# A nanobody against a cyanophage beta-barrel protein

The target is a cyanophage outer membrane protein-like beta-barrel domain-containing protein.

Target sequence: MKKIALAALALTASATPAFAGPYVESKHEFKGTDEDFSKQVHQGRVGYEWKMGKASPYIEGGLGYSVPDGGEGETFTALEIGSKYKITDSFSAYAKYENIFQKDDTRDWKVELGTKYKF

Starting nanobody sequence: QVQLQESGGGLVQPGGSLRLSCAASGLTSSFDAMSWYRQAPGKERELVATTFSIINTSQYADSVKGRFTISRDNAKNTVSLQMNSLKPEDTAVYYCNLIGIGSGLIYDYWGQGTQVTVSS

Computed backbone of the complex, before any changes:
Amino acid sequence: MKKIALAALALTASATPAFAGPYVESKHEFKGTDEDFSKQVHQGRVGYEWKMGKASPYIEGGLGYSVPDGGEGETFTALEIGSKYKITDSFSAYAKYENIFQKDDTRDWKVELGTKYKF
Amino acid sequence: QVQLQESGGGLVQPGGSLRLSCAASGLTSSFDAMSWYRQAPGKERELVATTFSIINTSQYADSVKGRFTISRDNAKNTVSLQMNSLKPEDTAVYYCNLIGIGSGLIYDYWGQGTQVTVSS
Repeated sequence: MKKIALAALALTASATPAFAGPYVESKHEFKGTDEDFSKQVHQGRVGYEWKMGKASPYIEGGLGYSVPDGGEGETFTALEIGSKYKITDSFSAYAKYENIFQKDDTRDWKVELGTKYKF
Repeated sequence: QVQLQESGGGLVQPGGSLRLSCAASGLTSSFDAMSWYRQAPGKERELVATTFSIINTSQYADSVKGRFTISRDNAKNTVSLQMNSLKPEDTAVYYCNLIGIGSGLIYDYWGQGTQVTVSS
């Protein structure tokens, strides 16, 4: 049986070569318009990232909670895959595909592409 | 209980081809990545190729780019590695790996390996 508890994965990740490893992440957003606060969003995510030359593909999943100002909070789950590309020391790019599954079984999807150039 | 079974290894001449297959059984989630690794005698296990369940995109080690192709059949939960233009340096035990994510956990499963030998 190869089910591995997160604690065991964390121990393995600290000892693994630079090819692949697990990670954990938290994200916390506080959103508003002008001076009006609109909502906060909190997520805990676990993921696994590979190093393949200039590319760092990854798979990620998590749970989140969104609380609109003056409203009731809602839970959601998130699944994401993507890759980061270090094209040069000054130029990088990324691509990702995210799915958010709401409590009412609505699926919100996003494809995000980005580049960064450092002068 | 997830189990991975590799098949398709064998002995082949330089320049030949082999197709490896990995069947996953007991999988209850469709959000995962499947990879091939290889380990030659006296060497560390190295990542060869990886692919994802929900997007048909693949990444390859530099040493196999242009010669190896990973493909995935989500209906059968199988991944294949087509190996062309084989070289003696490709001789290794090839392992199938599955990284699954669900219920806030990472699942890391390995097959038992299949031997590939490239020799005159």

Every structure and every change in binding described here comes from computation, and none has been measured.

## The surfaces around target W50 and L63

The first design mutates the nanobody in each of its binding loops, with A33Y in CDR1, T50I in CDR2 and Y109H in CDR3, and predicted affinity is much lower. In the starting complex, binder A33 rests against target W50, binder T50 grazes target W50 and M52, and binder Y109 has no steady partner. The variant cannot be placed on the target with confidence. Larger side chains at 33 and 50 may crowd the target's tryptophan, but the mutations cannot be judged separately. The starting sequence remains the baseline.

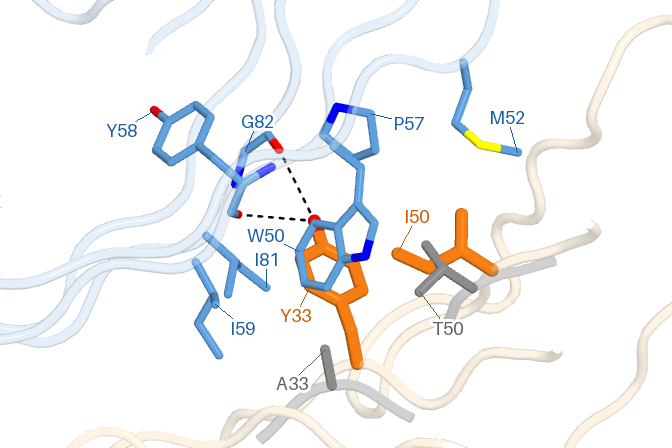
A33Y and T50I near target W50, M52 and P57, with old side chains in gray, new ones in orange and target residues in blue. The close-ups each come from a single predicted structure, whose polar contacts are dashed; the text counts only contacts that most of the models share.

With I55V in CDR2 and G104L in CDR3, the modelled interaction gets stronger. The shorter valine keeps only a light touch on target I81 and Y97. Glycine 104 merely brushes target V46, whereas leucine supplies a hydrophobic side chain that lies against target L63. Next to it, binder S103 gains a backbone hydrogen bond to target G62, and binder D108 forms a salt bridge with target K3. A better anchored CDR3 is a plausible reason for the predicted gain. Both mutations enter the baseline.

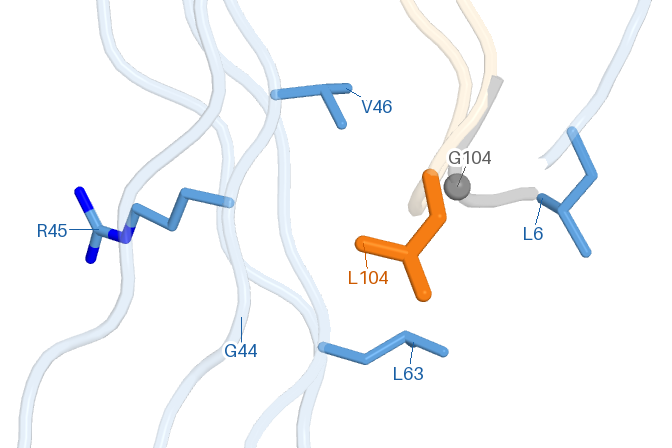
G104L beside target R45, V46 and L63.

Pairing I99F with L104M, both in CDR3, brings a large predicted loss. In the baseline, binder I99 sits against target Y48 and W50, and binder L104 against target L63. Both replacements are hydrophobic, yet no reliable binding mode emerges. Shape may matter here, since a rigid phenyl ring needs more room than isoleucine, but there are no new contacts to confirm this. Neither mutation is kept.

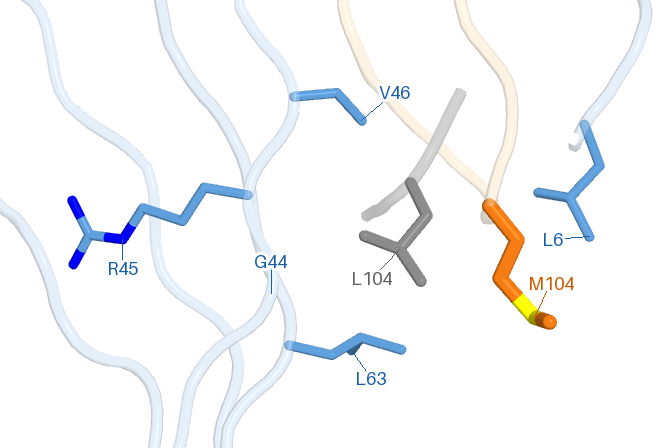
L104M laid onto the baseline pose, near target R45, V46 and L63.

## CDR1 and the target strands bearing I81 and Y97

F31W and D32W put adjacent tryptophans into CDR1, and predicted affinity is much higher. Binder F31 contacts target I59 and L79, while the broader indole of W31 spreads over target L79, E80, I81, Y97 and N99. Binder W32 only skims target I59, as the aspartate does. In CDR3, L104 adds contacts with target R45 and G62, although I106 leaves target P22 and D108 loses its salt bridge to target K3. The contacts suggest that W31 helps by spanning neighbouring strands, but neither tryptophan is tested alone. Both are carried forward.

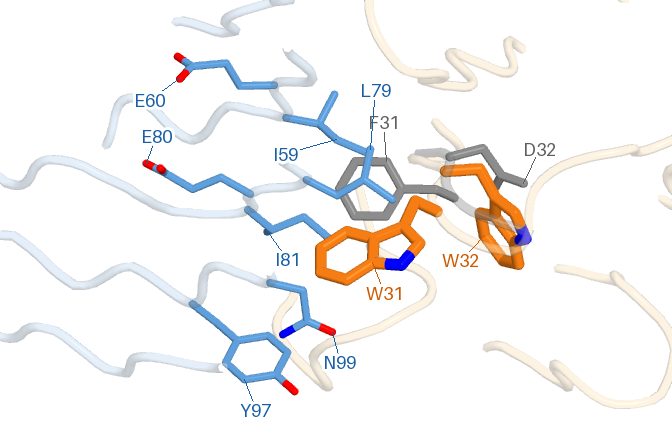
F31W and D32W with target I59, L79, I81, Y97 and N99.

## Contacts around target V46, Y48 and P57

The CDR3 mutations I106T and D108F are predicted to be severely damaging. Binder I106 covers target V46 and G47, whereas the smaller, more polar threonine hardly reaches target A10 and V46. Phenylalanine 108 makes fuller contact with target Y48 than aspartate does. However, binder S103 loses its hydrogen bond to target G62, and binder L104 withdraws from target R45 and G62. The aromatic contact appears to be poor compensation for a loosened loop, and the baseline stands.

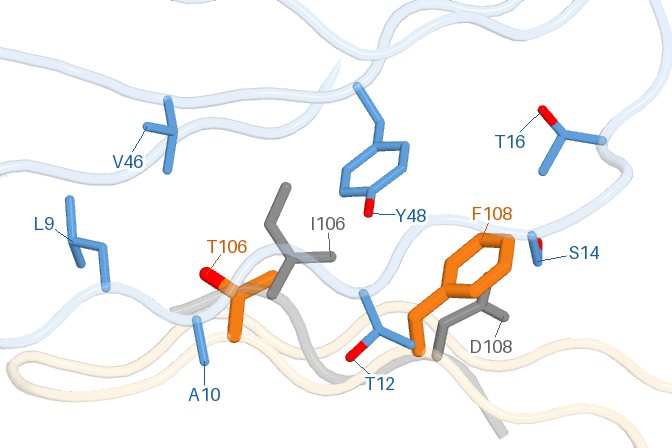
I106T and D108F near target A10, V46 and Y48.

For F52Y in CDR2 with S103T and L105V in CDR3, the predicted effect is strongly negative. Binder F52 normally sits among target W50, P57 and I81, binder S103 bonds to the backbone of target G62, and binder L105 just touches target V46. The variant has no dependable pose, so the cause is uncertain. A hydroxyl in a hydrophobic site could be costly, as could beta-branched residues that restrict the loop's backbone. The design is set aside.

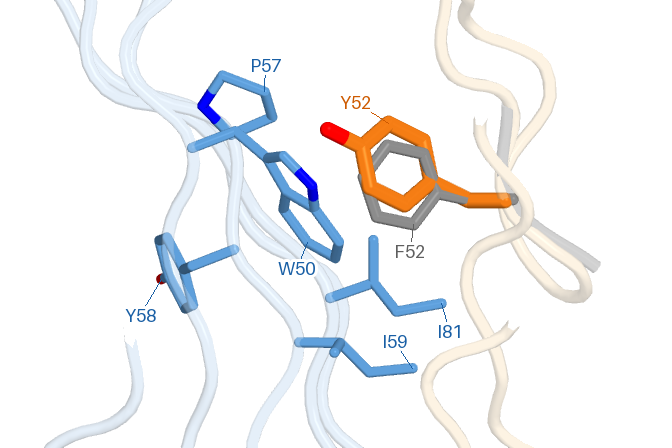
F52Y superimposed on the baseline pose, among target W50, P57 and I81.

At the same positions, F52L, S103N and L105I leave predicted affinity about the same. Leucine 52 holds target P57 and I81 but gives up target W50. Asparagine 103 preserves the backbone bond to target G62 and adds contact with target L63, while isoleucine 105 stays peripheral. Elsewhere, binder Q59 and I106 gain contacts, binder I54 and V55 lose some, and framework Y37 loses its hydrogen bond to target W50. These changes seem to balance, so an aromatic ring at 52 looks dispensable in this setting. The baseline is unchanged.

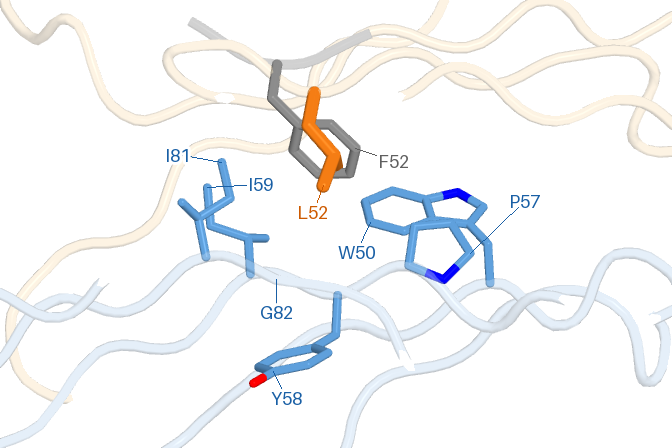
F52L with target W50, P57 and I81.

## The target's N-terminus and the face beneath CDR2

T57M in CDR2, together with G100F and D108E in CDR3, is predicted to be advantageous. Threonine 57 has no lasting contact, but the longer methionine reaches target P57, G82 and S83. Aspartate 108 only grazes target Y48, whereas glutamate lies against target I4 and makes a backbone hydrogen bond to target K2. Binder I106 also bonds to the backbone of target I4, although the bond between binder S103 and target G62 is lost.

Position 100 has no steady target contact before or after, so contacts reveal no role for G100F. The predicted gain may come from wider CDR2 packing, from backbone pairing with the target's N-terminus, or from both. All three mutations join the baseline.

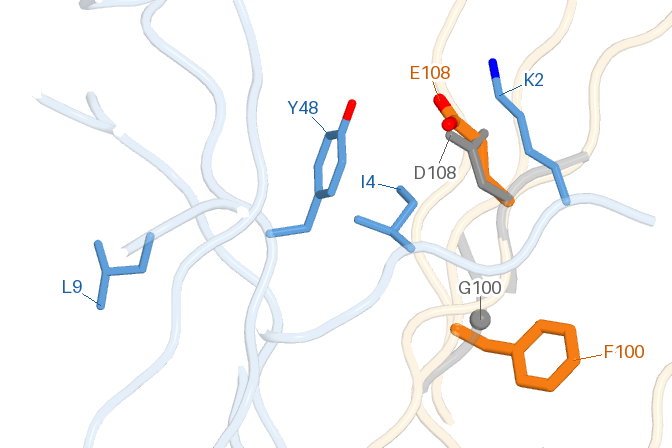
D108E and G100F, shown with target K2, I4, L9 and Y48.

The modelled interaction gets far weaker with F52A in CDR2 and L105P in CDR3. Binder F52 now contacts target W50, P57, Y58 and I81, and binder L105 lightly touches target K3 and V46. No trustworthy complex is obtained for the variant. Alanine would probably leave a cavity that leucine can largely fill, while proline removes a backbone NH and may distort CDR3. Either could be responsible, and both are discarded.

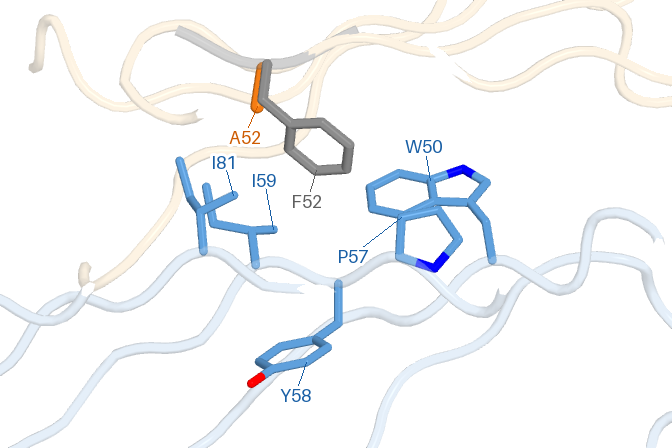
F52A laid onto the baseline pose, with target W50, P57, Y58 and I81.

S35K in CDR1 and I54S in CDR2 give a predicted loss. Binder S35 hydrogen-bonds to target W50, but lysine simply lies against that residue. The same tryptophan also loses its hydrogen bond with binder Y37 and its contact with binder I99. Serine 54 still meets target Y97, though it offers less hydrophobic surface than isoleucine. Disturbance around target W50 is a likely contributor, and the baseline keeps S35 and I54.

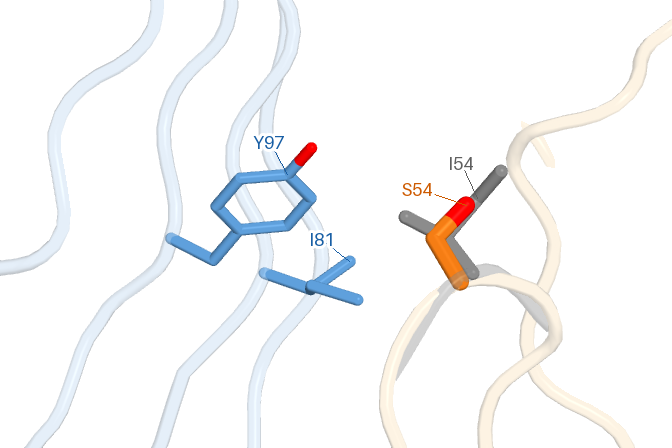
I54S beside target I81 and Y97.

## Along the edges of CDR2 and CDR3

L105T and Y107W in CDR3 are predicted to be tolerated, with no clear change in affinity. Position 105 remains at the fringe of the interface. Binder Y107 rests on target M1 and K3, whereas tryptophan finds no steady partner, and the backbone bonds to target K2 and I4 disappear. Binder I54 picks up target I81 and binder L104 picks up target G62. These contacts may compensate, or the N-terminal pairing may contribute little by itself. The mutations are not retained.

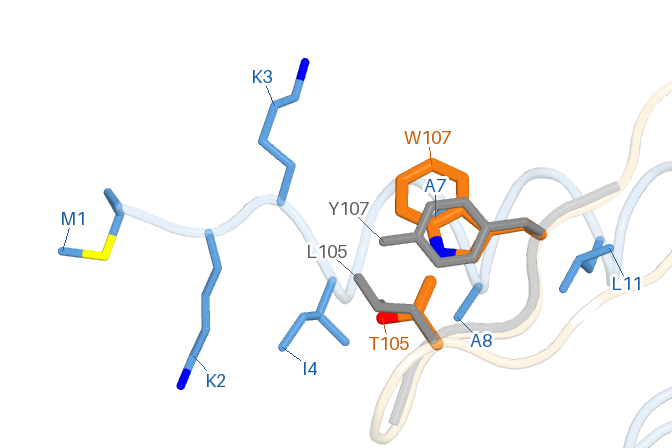
L105T and Y107W near target M1, K2, K3 and I4.

The predicted effect of T50V in CDR2 and L104V in CDR3 is neutral. Valine 50, close to threonine in shape, keeps target W50 and adds target M52. Valine 104 trades the leucine's contacts with target R45 and V46 for target G62, while staying on target L63. Both sites seem to accept a compact aliphatic side chain, and the baseline stays as it is.

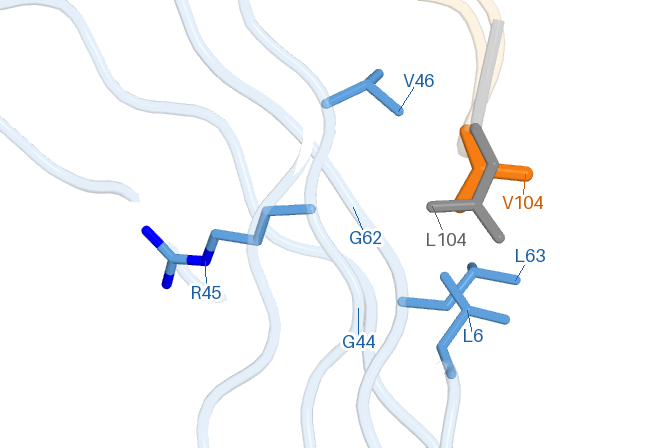
L104V with target R45, V46, G62 and L63.

Predicted affinity falls sharply with V55W in CDR2 and E108F in CDR3. Tryptophan 55 keeps the valine's partners, target I81 and Y97, and extends to target A95 and K96. Phenylalanine 108 leaves target K2 and I4 for target Y48, while binder I106 and Y109 release target I4 and M1. Both designs containing F108 show a large predicted loss and shed CDR3 contacts, which suggests that the ring pulls the loop out of place. Each also carries another mutation, so this remains an inference. The baseline is retained.

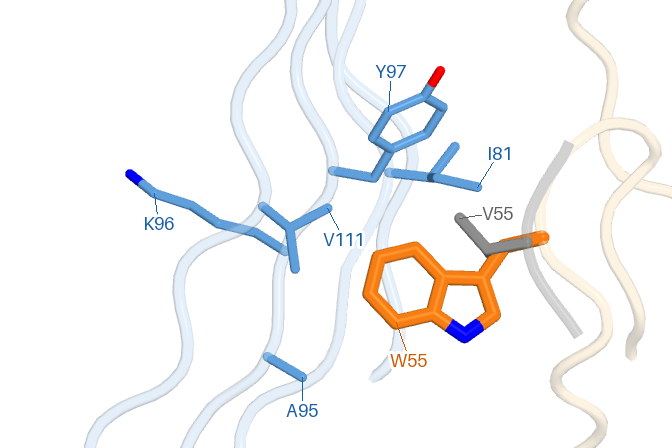
V55W against target I81, A95, K96 and Y97.

With F52Y, I54M and Q59I, all in CDR2, the modelled interaction gets weaker. Tyrosine 52 hydrogen-bonds to the backbone of target Y58 and G82, but lacks the phenylalanine's contacts with target W50 and P57. Methionine 54 stays on target Y97, and isoleucine 59 keeps target M52 and P57 while losing target A55. Binder T50 also comes away from target W50. The new hydrogen bonds may not repay the lost packing and the cost of burying a hydroxyl. None of these mutations is adopted.

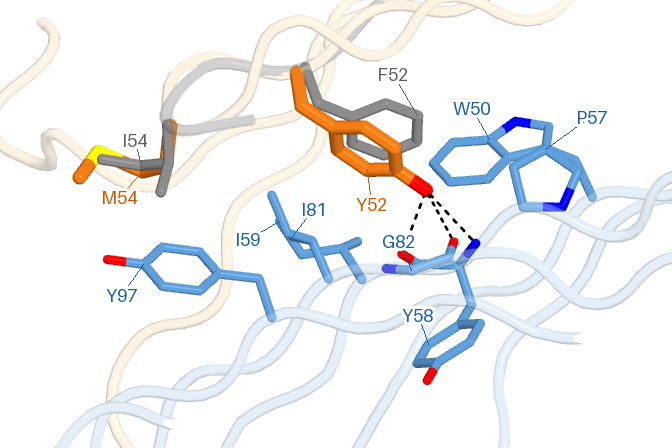
F52Y and I54M near target W50, Y58, G82 and Y97.

The CDR3 pair Y107D and Y109V has a negative predicted effect. Binder Y107 spans target M1 and K3, whereas aspartate contacts only the lysine and shows no salt bridge despite its opposite charge. Valine 109 touches target M1, as the tyrosine does. Farther off, binder F52 loses target Y58 and binder L104 loses target R45. Reduced aromatic cover over the N-terminus could contribute, and both tyrosines stay in the baseline.

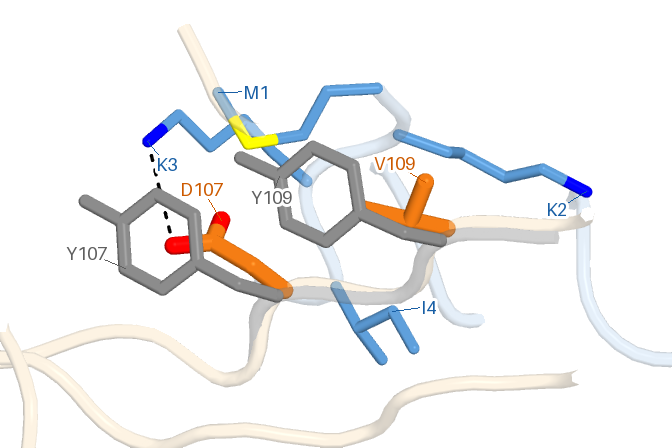
Y107D and Y109V beside target M1, K2, K3 and I4.

Combining S35F in CDR1 with I106A and Y109W in CDR3 produces a large predicted loss. Phenylalanine 35 replaces the hydrogen bond to target W50 with nonpolar contact, and binder A33 separates from that tryptophan. Binder I106 bonds to target I4 and nestles among target I4, P22, V46 and G47, whereas alanine only brushes target A5, L9 and V46. Position 109 shifts from target M1 to K2. The result agrees with the other designs that enlarge 35 or shrink 106, though it isolates neither change. The design is dropped.

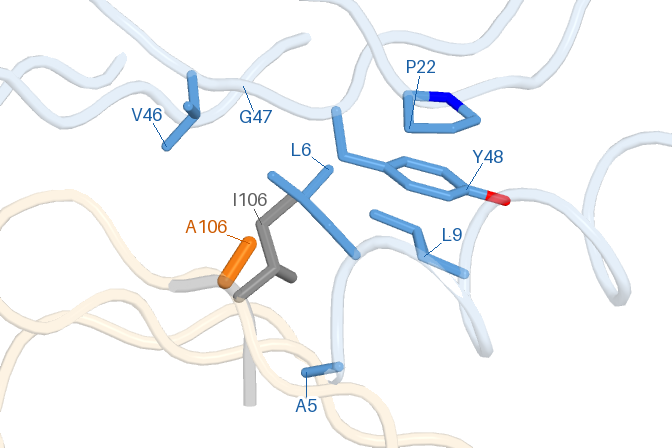
I106A with target A5, L9, P22, V46 and G47.

## The assembled interface

The best design overall carries F31W, D32W, I55V, T57M, G100F, G104L and D108E. Its predicted affinity is much higher than that of the starting nanobody, and its interface is modelled with confidence.

Final nanobody sequence: QVQLQESGGGLVQPGGSLRLSCAASGLTSSWWAMSWYRQAPGKERELVATTFSIVNMSQYADSVKGRFTISRDNAKNTVSLQMNSLKPEDTAVYYCNLIFIGSLLIYEYWGQGTQVTVSS

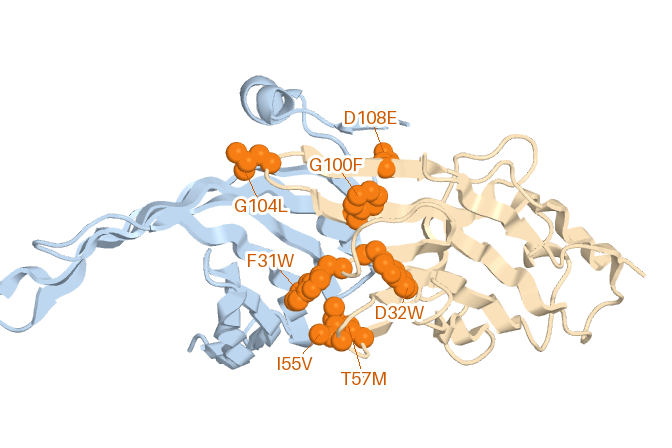
The whole final complex, with the target in pale blue, the binder in pale orange and side chains that differ from the start as orange spheres.

The predictions favor broad hydrophobic coverage of the target's strands, although every preference is inferred from mutations made in combination. Binder W31 spans the patch around target I81 and Y97, and binder M57 reaches target P57 and S83. Position 52 suits a sizeable nonpolar residue, either phenylalanine or leucine. Around target W50, the favored arrangement keeps compact side chains at binder 33, 35 and 50, hydrogen bonds from S35 and Y37, and packing from I99.

In CDR3, the predictions favor leucine or valine at 104 against target L63, isoleucine at 101 and 106 beside target V46, and Y107, E108 and Y109 along the target's N-terminus. They disfavor designs with bulky residues at 33 or 35, alanine or tyrosine at 52, a small residue at 106, or phenylalanine at 99 or 108. Added bulk looks most promising where it reaches fresh target surface while leaving CDR3 and the contacts around target W50 in place.